# A nanobody against a HicA family toxin, change by change

The surface this nanobody covered was formed by helices near the two ends of the target chain and the loops beside them, a mix of hydrophobic side chains, charged groups and exposed backbone. The target was a type II toxin-antitoxin system HicA family toxin from Pelistega suis, possibly just one domain of it. All structures and binding outcomes here were predicted from models of the interface, and none was measured.

Target sequence: MSTIEKLYERLRKIPPPKDFKFEQLITLLTHFGCSLHEQRGGSSHKYFIFNSSRYGIVRLDMAKPHPSSNLKPYQIKAALLFINKYGII

Starting nanobody: EVQLVESGGGLVQAGGSLRLFCAASGFTFRIYGMAWLRQAPGKRREWVALINSFGRTEYADSVKDRFTISRDNAKNTVSLQMNSLKPEDTAIYFCARAQGFDATLWGQGTQVTVSS

Predicted starting complex, target first:
Amino acid sequence: MSTIEKLYERLRKIPPPKDFKFEQLITLLTHFGCSLHEQRGGSSHKYFIFNSSRYGIVRLDMAKPHPSSNLKPYQIKAALLFINKYGII
Amino acid sequence: EVQLVESGGGLVQAGGSLRLFCAASGFTFRIYGMAWLRQAPGKRREWVALINSFGRTEYADSVKDRFTISRDNAKNTVSLQMNSLKPEDTAIYFCARAQGFDATLWGQGTQVTVSS
């Protein structure tokens, strides 16, 4: 099982991991064809773009967590719902 | 190496049923979405059905309620049950590893011919 596949398996764990980092989500989603973007004006808010052949351009909005980069449970849930709805993985 | 092998195609009369199979190997099957695509003579390849790694299914409008995609993660197989077949379903059917309804890999295909 590749490093990327291990990241995805960890993201899907129940209960959700407490130490899954935002940077690991970037690595995972970009590997599967998403791109990461920032709002104009240097906002801490980010969004992932996926160009679905069925749904067109879709996005997942997410703020980098503070003070650690560990994703909160609702952010993991949002990422999994995004992956599931658009068949990203 | 990744391999996808389609089977189960054949000649069937309109209104009949057929079940296609796809055997997958060379990758961690259970974590990837899978799809069926088809290509009729003189036409572009089109998606038919998708089943993602969570088990969610999607169908092209032209086959909805007639076709059923399923997967068996223990056997690394994908199936397509095709009911109420029409002549316009005549095509070469391809299994593919899917990503947002895009195919990343597909095999040689299996011919389905539906006669009037």

Numbering runs sequentially along each chain, not by an antibody scheme.

At the start, the binder's CDR1 lay along the target's first helix, with T28 and Y32 hydrogen bonded to target E5 and I31 resting on target E5 and Y8. CDR2 reached target Y8, R54, N84 and K85, while CDR3 met target F32, R54 and G87. Each round altered the incumbent, the best design up to that point, and was compared with it.

## Round 1: N52->R + Q99->F

With N52->R + Q99->F, in CDR2 and CDR3, predicted affinity was higher. Binder N52 had hydrogen bonded to target N84. The longer arginine instead bonded to the backbone of target G87 and lay against G87 and I89. Binder Q99 had bonded to the backbone of target F32, whereas phenylalanine settled among target I4, E5, Y8, F32 and I89, a largely hydrophobic patch suited to a ring.

The pose shifted too. Binder T28 switched from target E5 to E9, and binder S53 gained hydrogen bonds to target R12 and the I89 backbone. Binder E58 lost its salt bridge to target R54, and binder G100 its backbone bond to target G87. Neither change could take sole credit, and both were carried forward.

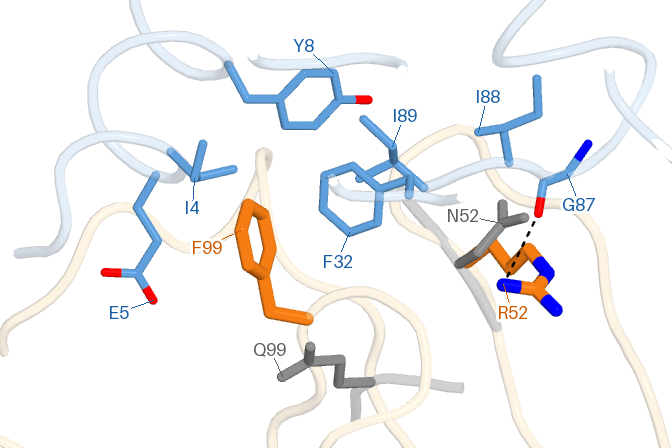
N52->R + Q99->F near target Y8, F32, G87 and I89, with the old binder laid onto the new pose, old side chains gray, new ones orange and target residues blue. The close-ups each come from a single predicted structure, whose polar contacts are dashed; the text counts only contacts that most of the models share.

## Round 2: I31->H

I31->H in CDR1 was computed to be strongly unfavorable. The isoleucine had rested against target Y8 and E9, but the histidine variant could not be placed reliably. A more polar, flat ring may have fitted poorly against this helix.

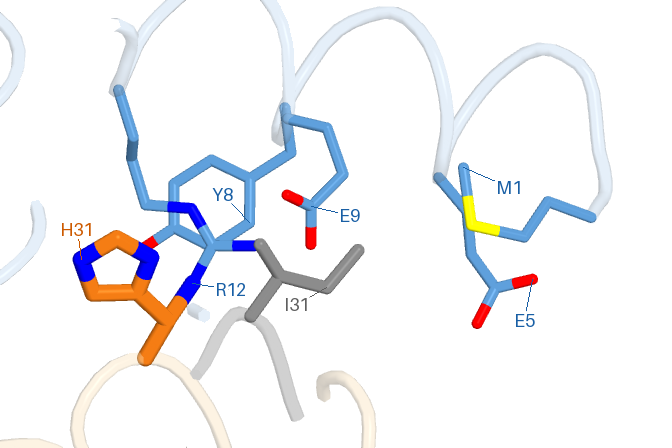
I31->H beside target E5, Y8, E9 and R12.

## Round 3: Y32->N

Predicted affinity fell sharply with Y32->N in CDR1. The tyrosine had both leaned on target E5 and hydrogen bonded to it, and no dependable pose emerged without it. Asparagine can donate hydrogen bonds, but probably lacked the reach and surface to do both jobs.

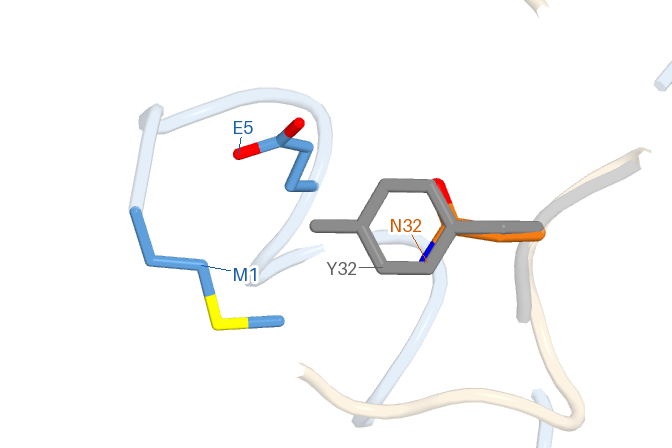
Y32->N near target M1 and E5, with the variant laid onto the earlier pose.

## Round 4: Y32->G

Y32->G gave much lower predicted affinity, and its placement was uncertain. Glycine had no side chain to offer target E5. Together with the asparagine result, this suggested that the tyrosine's ring, hydroxyl or both helped to anchor CDR1.

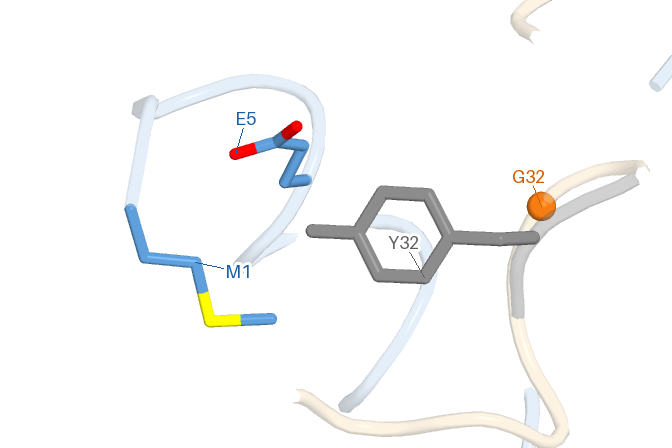
Y32->G near target M1 and E5, with the variant laid onto the earlier pose.

## Round 5: F99->Y

In CDR3, F99->Y was computed to be highly unfavorable. The models settled on no clear arrangement to replace phenylalanine's contacts with target I4, E5, Y8, F32 and I89. Tyrosine adds only a hydroxyl, but that group needs room and a hydrogen-bond partner, which this patch may not have supplied.

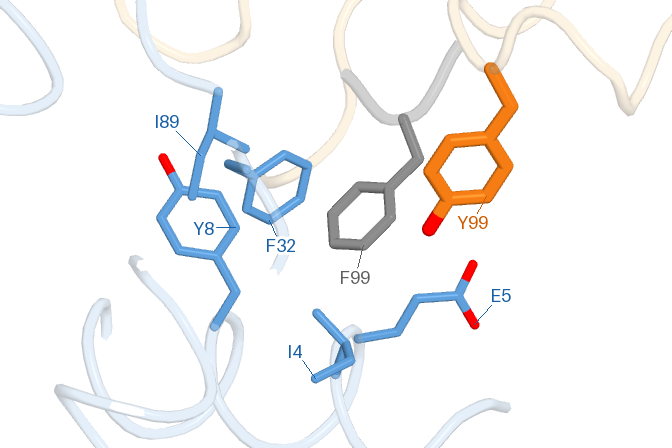
F99->Y among target I4, E5, Y8, F32 and I89, with the variant laid onto the earlier pose.

## Round 6: I31->V

I31->V lowered predicted affinity. Valine still touched target Y8 and E9, as isoleucine had, but binder S53 lost a hydrogen bond to the backbone of target I89. Being one carbon smaller, valine may have filled the space less well and let the neighboring loop settle differently.

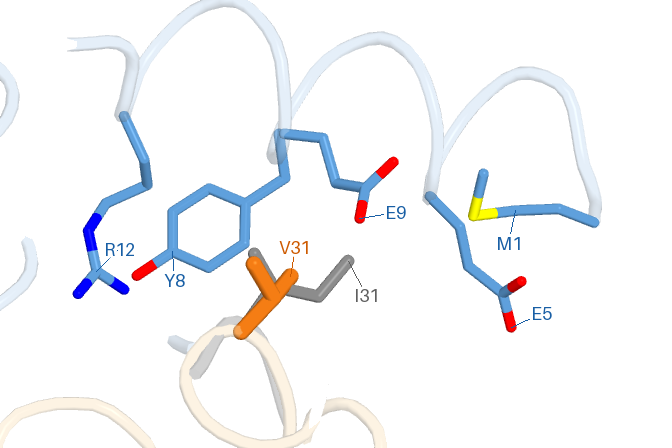
I31->V beside target E5, Y8, E9 and R12.

## Round 7: R56->Y

R56->Y in CDR2 raised predicted affinity. The arginine had bonded to the backbone of target K85, but it also held a positive charge close to target R54. Tyrosine hydrogen bonded to that target arginine and spread over target R54, Y86 and G87, while the backbone of binder T57 gained its own bond to target R54. Relief of repulsion and broader packing probably both helped. This design became the incumbent.

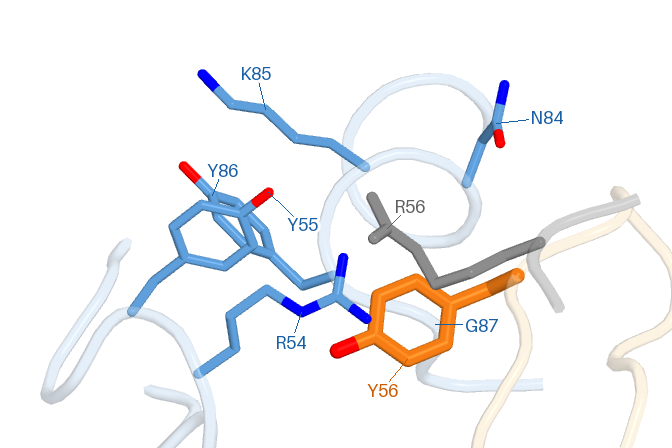
R56->Y beside target R54, K85, Y86 and G87.

## Round 8: F54->V

For F54->V in CDR2, predicted affinity was far lower. The binder's phenylalanine had spanned target R12, L80, I83 and N84, whereas valine reached only N84. Binder S53 also lost a bond to the target I89 backbone. Hydrophobic character alone was apparently not enough: covering target L80 and I83 seemed to require a larger side chain.

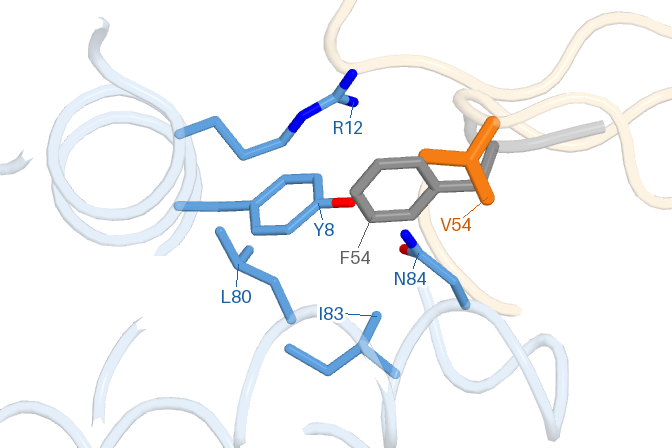
F54->V near target R12, L80, I83 and N84.

## Round 9: G100->S

The CDR3 change G100->S was computed to be very unfavorable, and the complex had no trustworthy pose. The glycine had only grazed target F32, so direct contacts did not explain the loss. Glycine permits backbone angles that other residues resist, and the loop may have needed them to position binder F99.

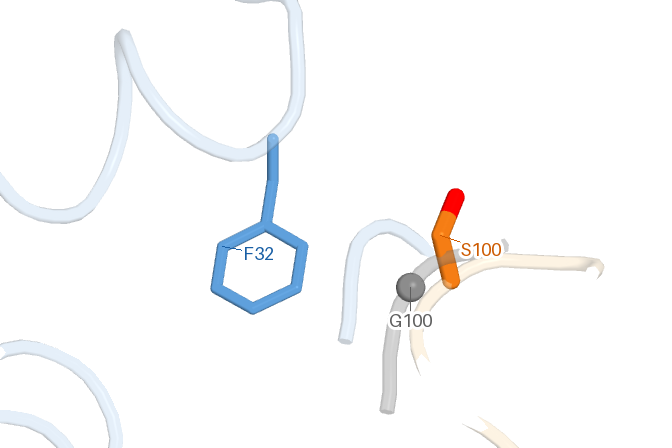
G100->S near target F32, with the variant laid onto the earlier pose.

## Round 10: R97->P

R97->P, at the base of CDR3, brought a steep drop in predicted affinity and left the docking unresolved. The arginine had made only marginal contact with target E5. Proline restricts the backbone and removes its amide hydrogen, so a distorted loop was a likelier cause than that lost contact.

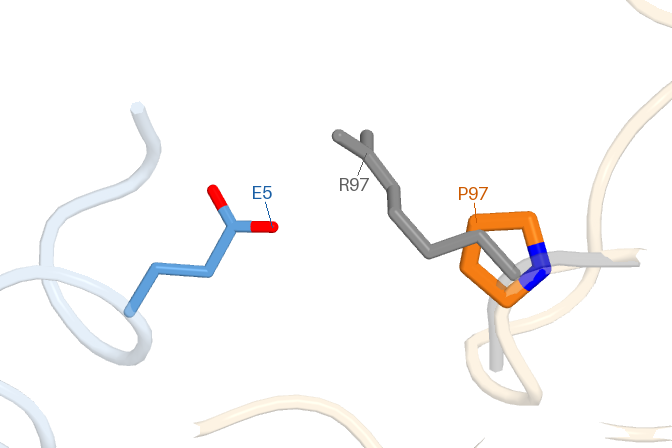
R97->P near target E5, with the variant laid onto the earlier pose.

## Round 11: F99->I

Predicted affinity was much lower with F99->I. In a shifted pose, isoleucine lay against target F32, F50 and I88, giving up phenylalanine's contacts with target I4, E5, Y8 and I89. Binder I31 moved from target Y8 and E9 to E5 and F32, and binder R30 traded its backbone bond to target R12 for a salt bridge with target E5. A branched side chain apparently could not hold the arrangement that the flat ring had supported.

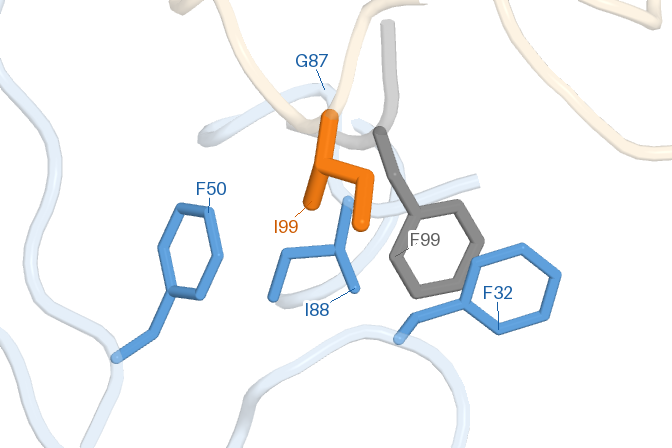
F99->I near target F32, F50 and I88, with the old binder laid onto the new pose.

## Round 12: R30->Y + R52->P

Together, R30->Y + R52->P were computed to be strongly unfavorable, with no reliable placement. Binder R30 in CDR1 had bonded through its backbone to target R12, despite their like charges. Binder R52 had engaged target G87 and I89. Proline could not reproduce that reach and may have bent CDR2, but the pairing left each change's share unknown.

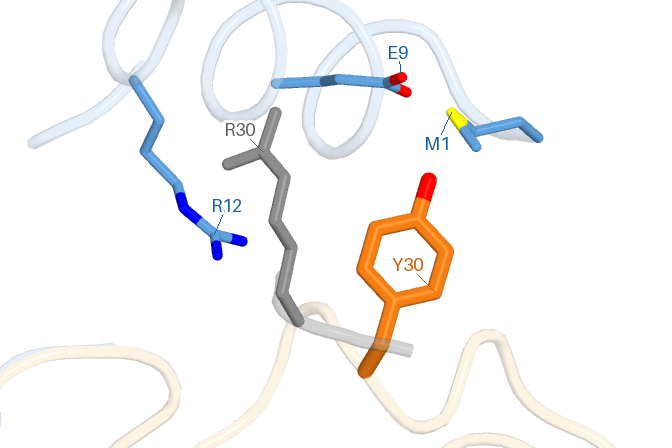
R30->Y near target M1, E9 and R12.

## Round 13: R52->A

On its own, R52->A greatly lowered predicted affinity, and the pose became uncertain. A methyl group could neither hydrogen bond to the target G87 backbone nor stretch across G87 and I89. This single change supported a real role for the arginine in the modeled interface.

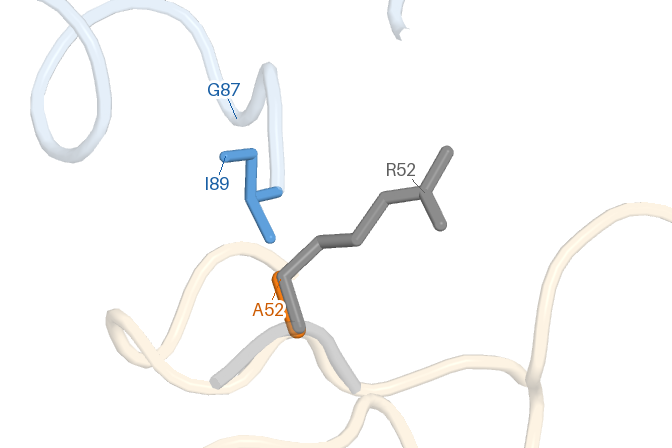
R52->A near target G87 and I89, with the variant laid onto the earlier pose.

## Round 14: S53->K + G100->A

S53->K + G100->A yielded far lower predicted affinity and no convincing complex. Binder S53 had hydrogen bonded to target Y8, R12 and the I89 backbone. Lysine may have crowded that junction and repelled target R12. Alanine, however, replaced the glycine that brushed target F32, where serine had already fared badly, so either change could have been responsible.

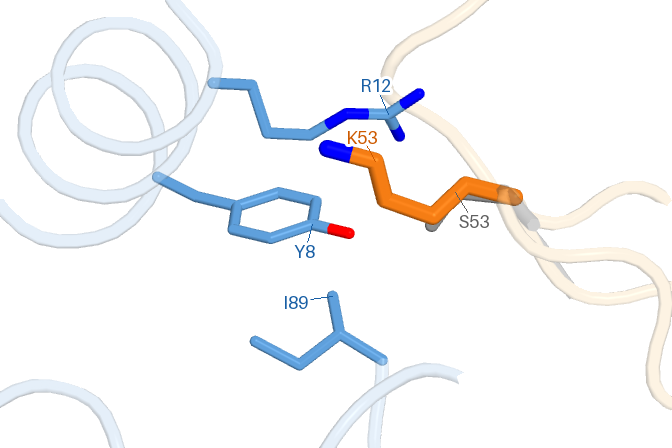
S53->K near target Y8, R12 and I89, with the variant laid onto the earlier pose.

## Round 15: R52->N + F99->N

The pair R52->N + F99->N was computed to be very unfavorable. Binder N52 left target G87 and I89 and resumed its original bonds to target N84. Binder N99 bonded to the backbones of target F32 and I88 and touched target F50, abandoning most of the phenylalanine's patch.

As the pose shifted, binder T28 bonded to target E5 and binder R30 formed a salt bridge with target E9, but binder R30 and S53 both lost their bonds to target R12. The new polar contacts apparently could not make up for those losses and the missing packing.

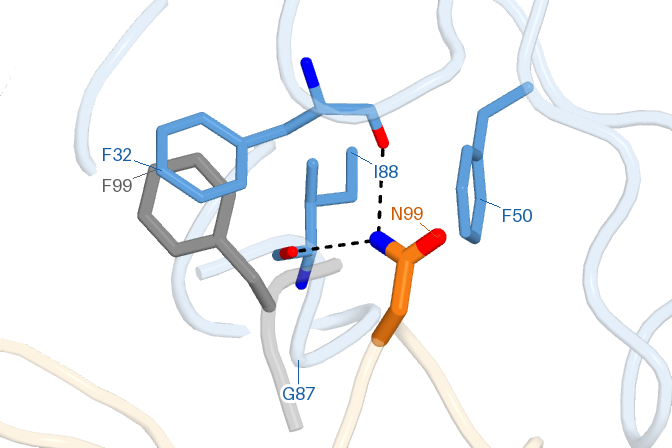
F99->N near target F32, F50 and I88, with the old binder laid onto the new pose.

## Round 16: T28->R + Y56->E

Predicted affinity dropped steeply with T28->R + Y56->E. Binder R28 replaced threonine's hydrogen bond to target E9 with a salt bridge and packing, and binder E56 formed a salt bridge with target R54. However, the tyrosine's packing on target R54, Y86 and G87 vanished, as did the bond from binder T57 to target R54. Exposed salt bridges often gain little because water already solvates the charges well, and the lost packing may have mattered more. Neither change was tested alone.

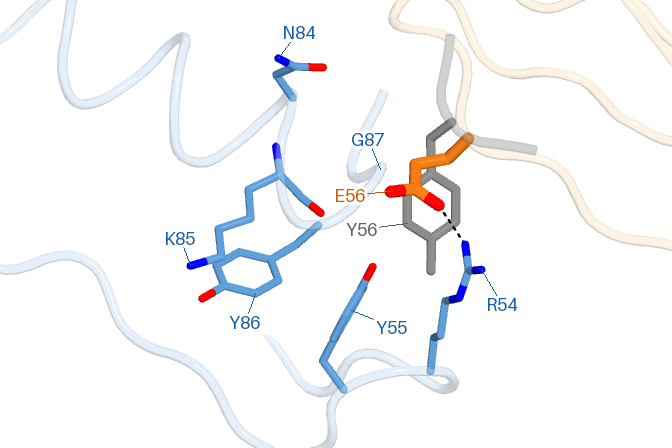
Y56->E beside target R54, K85, Y86 and G87.

## Round 17: F99->Y

F99->Y, now made on the incumbent carrying Y56, was again computed to be highly unfavorable. This time a shifted pose emerged, in which tyrosine kept only target F32 from the phenylalanine's patch. Binder R52 left target G87 for the backbone of target I83, and binder R30 gained a salt bridge with target E9. Both tyrosine results were consistent with a site that had no place for the hydroxyl.

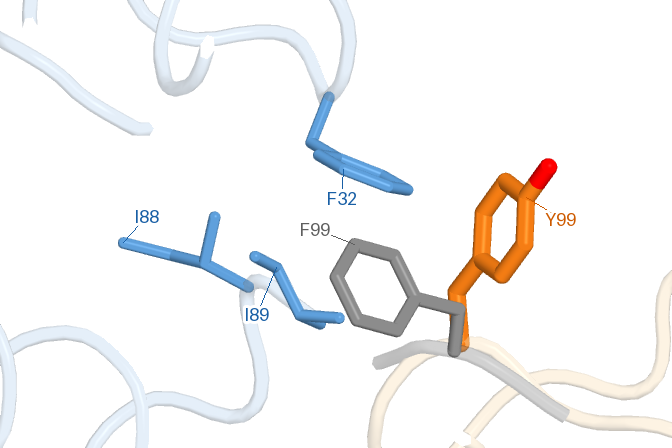
F99->Y near target F32, I88 and I89, with the old binder laid onto the new pose.

## Round 18: G55->D

With G55->D in CDR2, predicted affinity was much higher. The glycine had made no consistent target contact, and aspartate only brushed target N84, while binder S53 gained packing against target Y8. These small differences did not explain so large a gain. Aspartate may have steadied the CDR2 turn or complemented nearby positive charge, but neither idea was established. The change was kept.

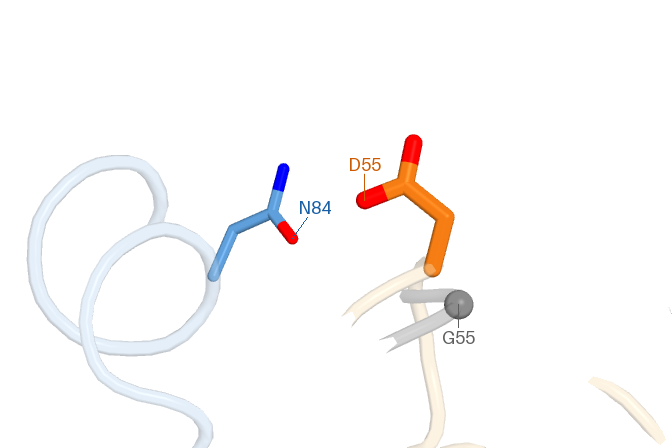
G55->D near target N84.

## The final design

The best design overall came from round 18 and carried N52->R + G55->D + R56->Y + Q99->F. Its predicted affinity was far higher than that of the starting nanobody, and its interface was modeled with confidence.

Final nanobody: EVQLVESGGGLVQAGGSLRLFCAASGFTFRIYGMAWLRQAPGKRREWVALIRSFDYTEYADSVKDRFTISRDNAKNTVSLQMNSLKPEDTAIYFCARAFGFDATLWGQGTQVTVSS

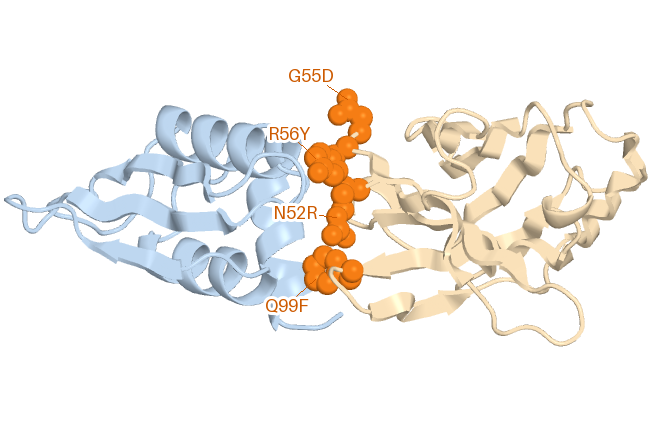
The whole final complex, with the target pale blue, the binder pale orange and side chains that differ from the start shown as orange spheres.

## What this target wants from a binder

The predictions favored hydrophobic and aromatic coverage of the target's helices. Binder position 99 did best with phenylalanine against target I4, E5, Y8 and F32, and binder position 54 with a large ring across target R12, L80, I83 and N84. In CDR1, they preferred isoleucine at 31 against target Y8 and E9, and tyrosine at 32 on target E5.

Near the target's C-terminal end, the models favored arginine at binder position 52, reaching the target G87 backbone, and tyrosine at 56, lying over target R54, Y86 and G87. Serine at binder position 53 linked target Y8, R12 and I89, although it was never varied alone. Aspartate was preferred to glycine at binder position 55, for reasons that remained unclear.

The predictions argued against shrinking the packing residues, adding a hydroxyl at binder position 99, or placing a positive charge at 56 beside target R54. They also disfavored replacing binder G100 or putting proline at 97, even though those positions hardly met the target. New salt bridges did not rescue predicted affinity in any variant that gave up aromatic packing.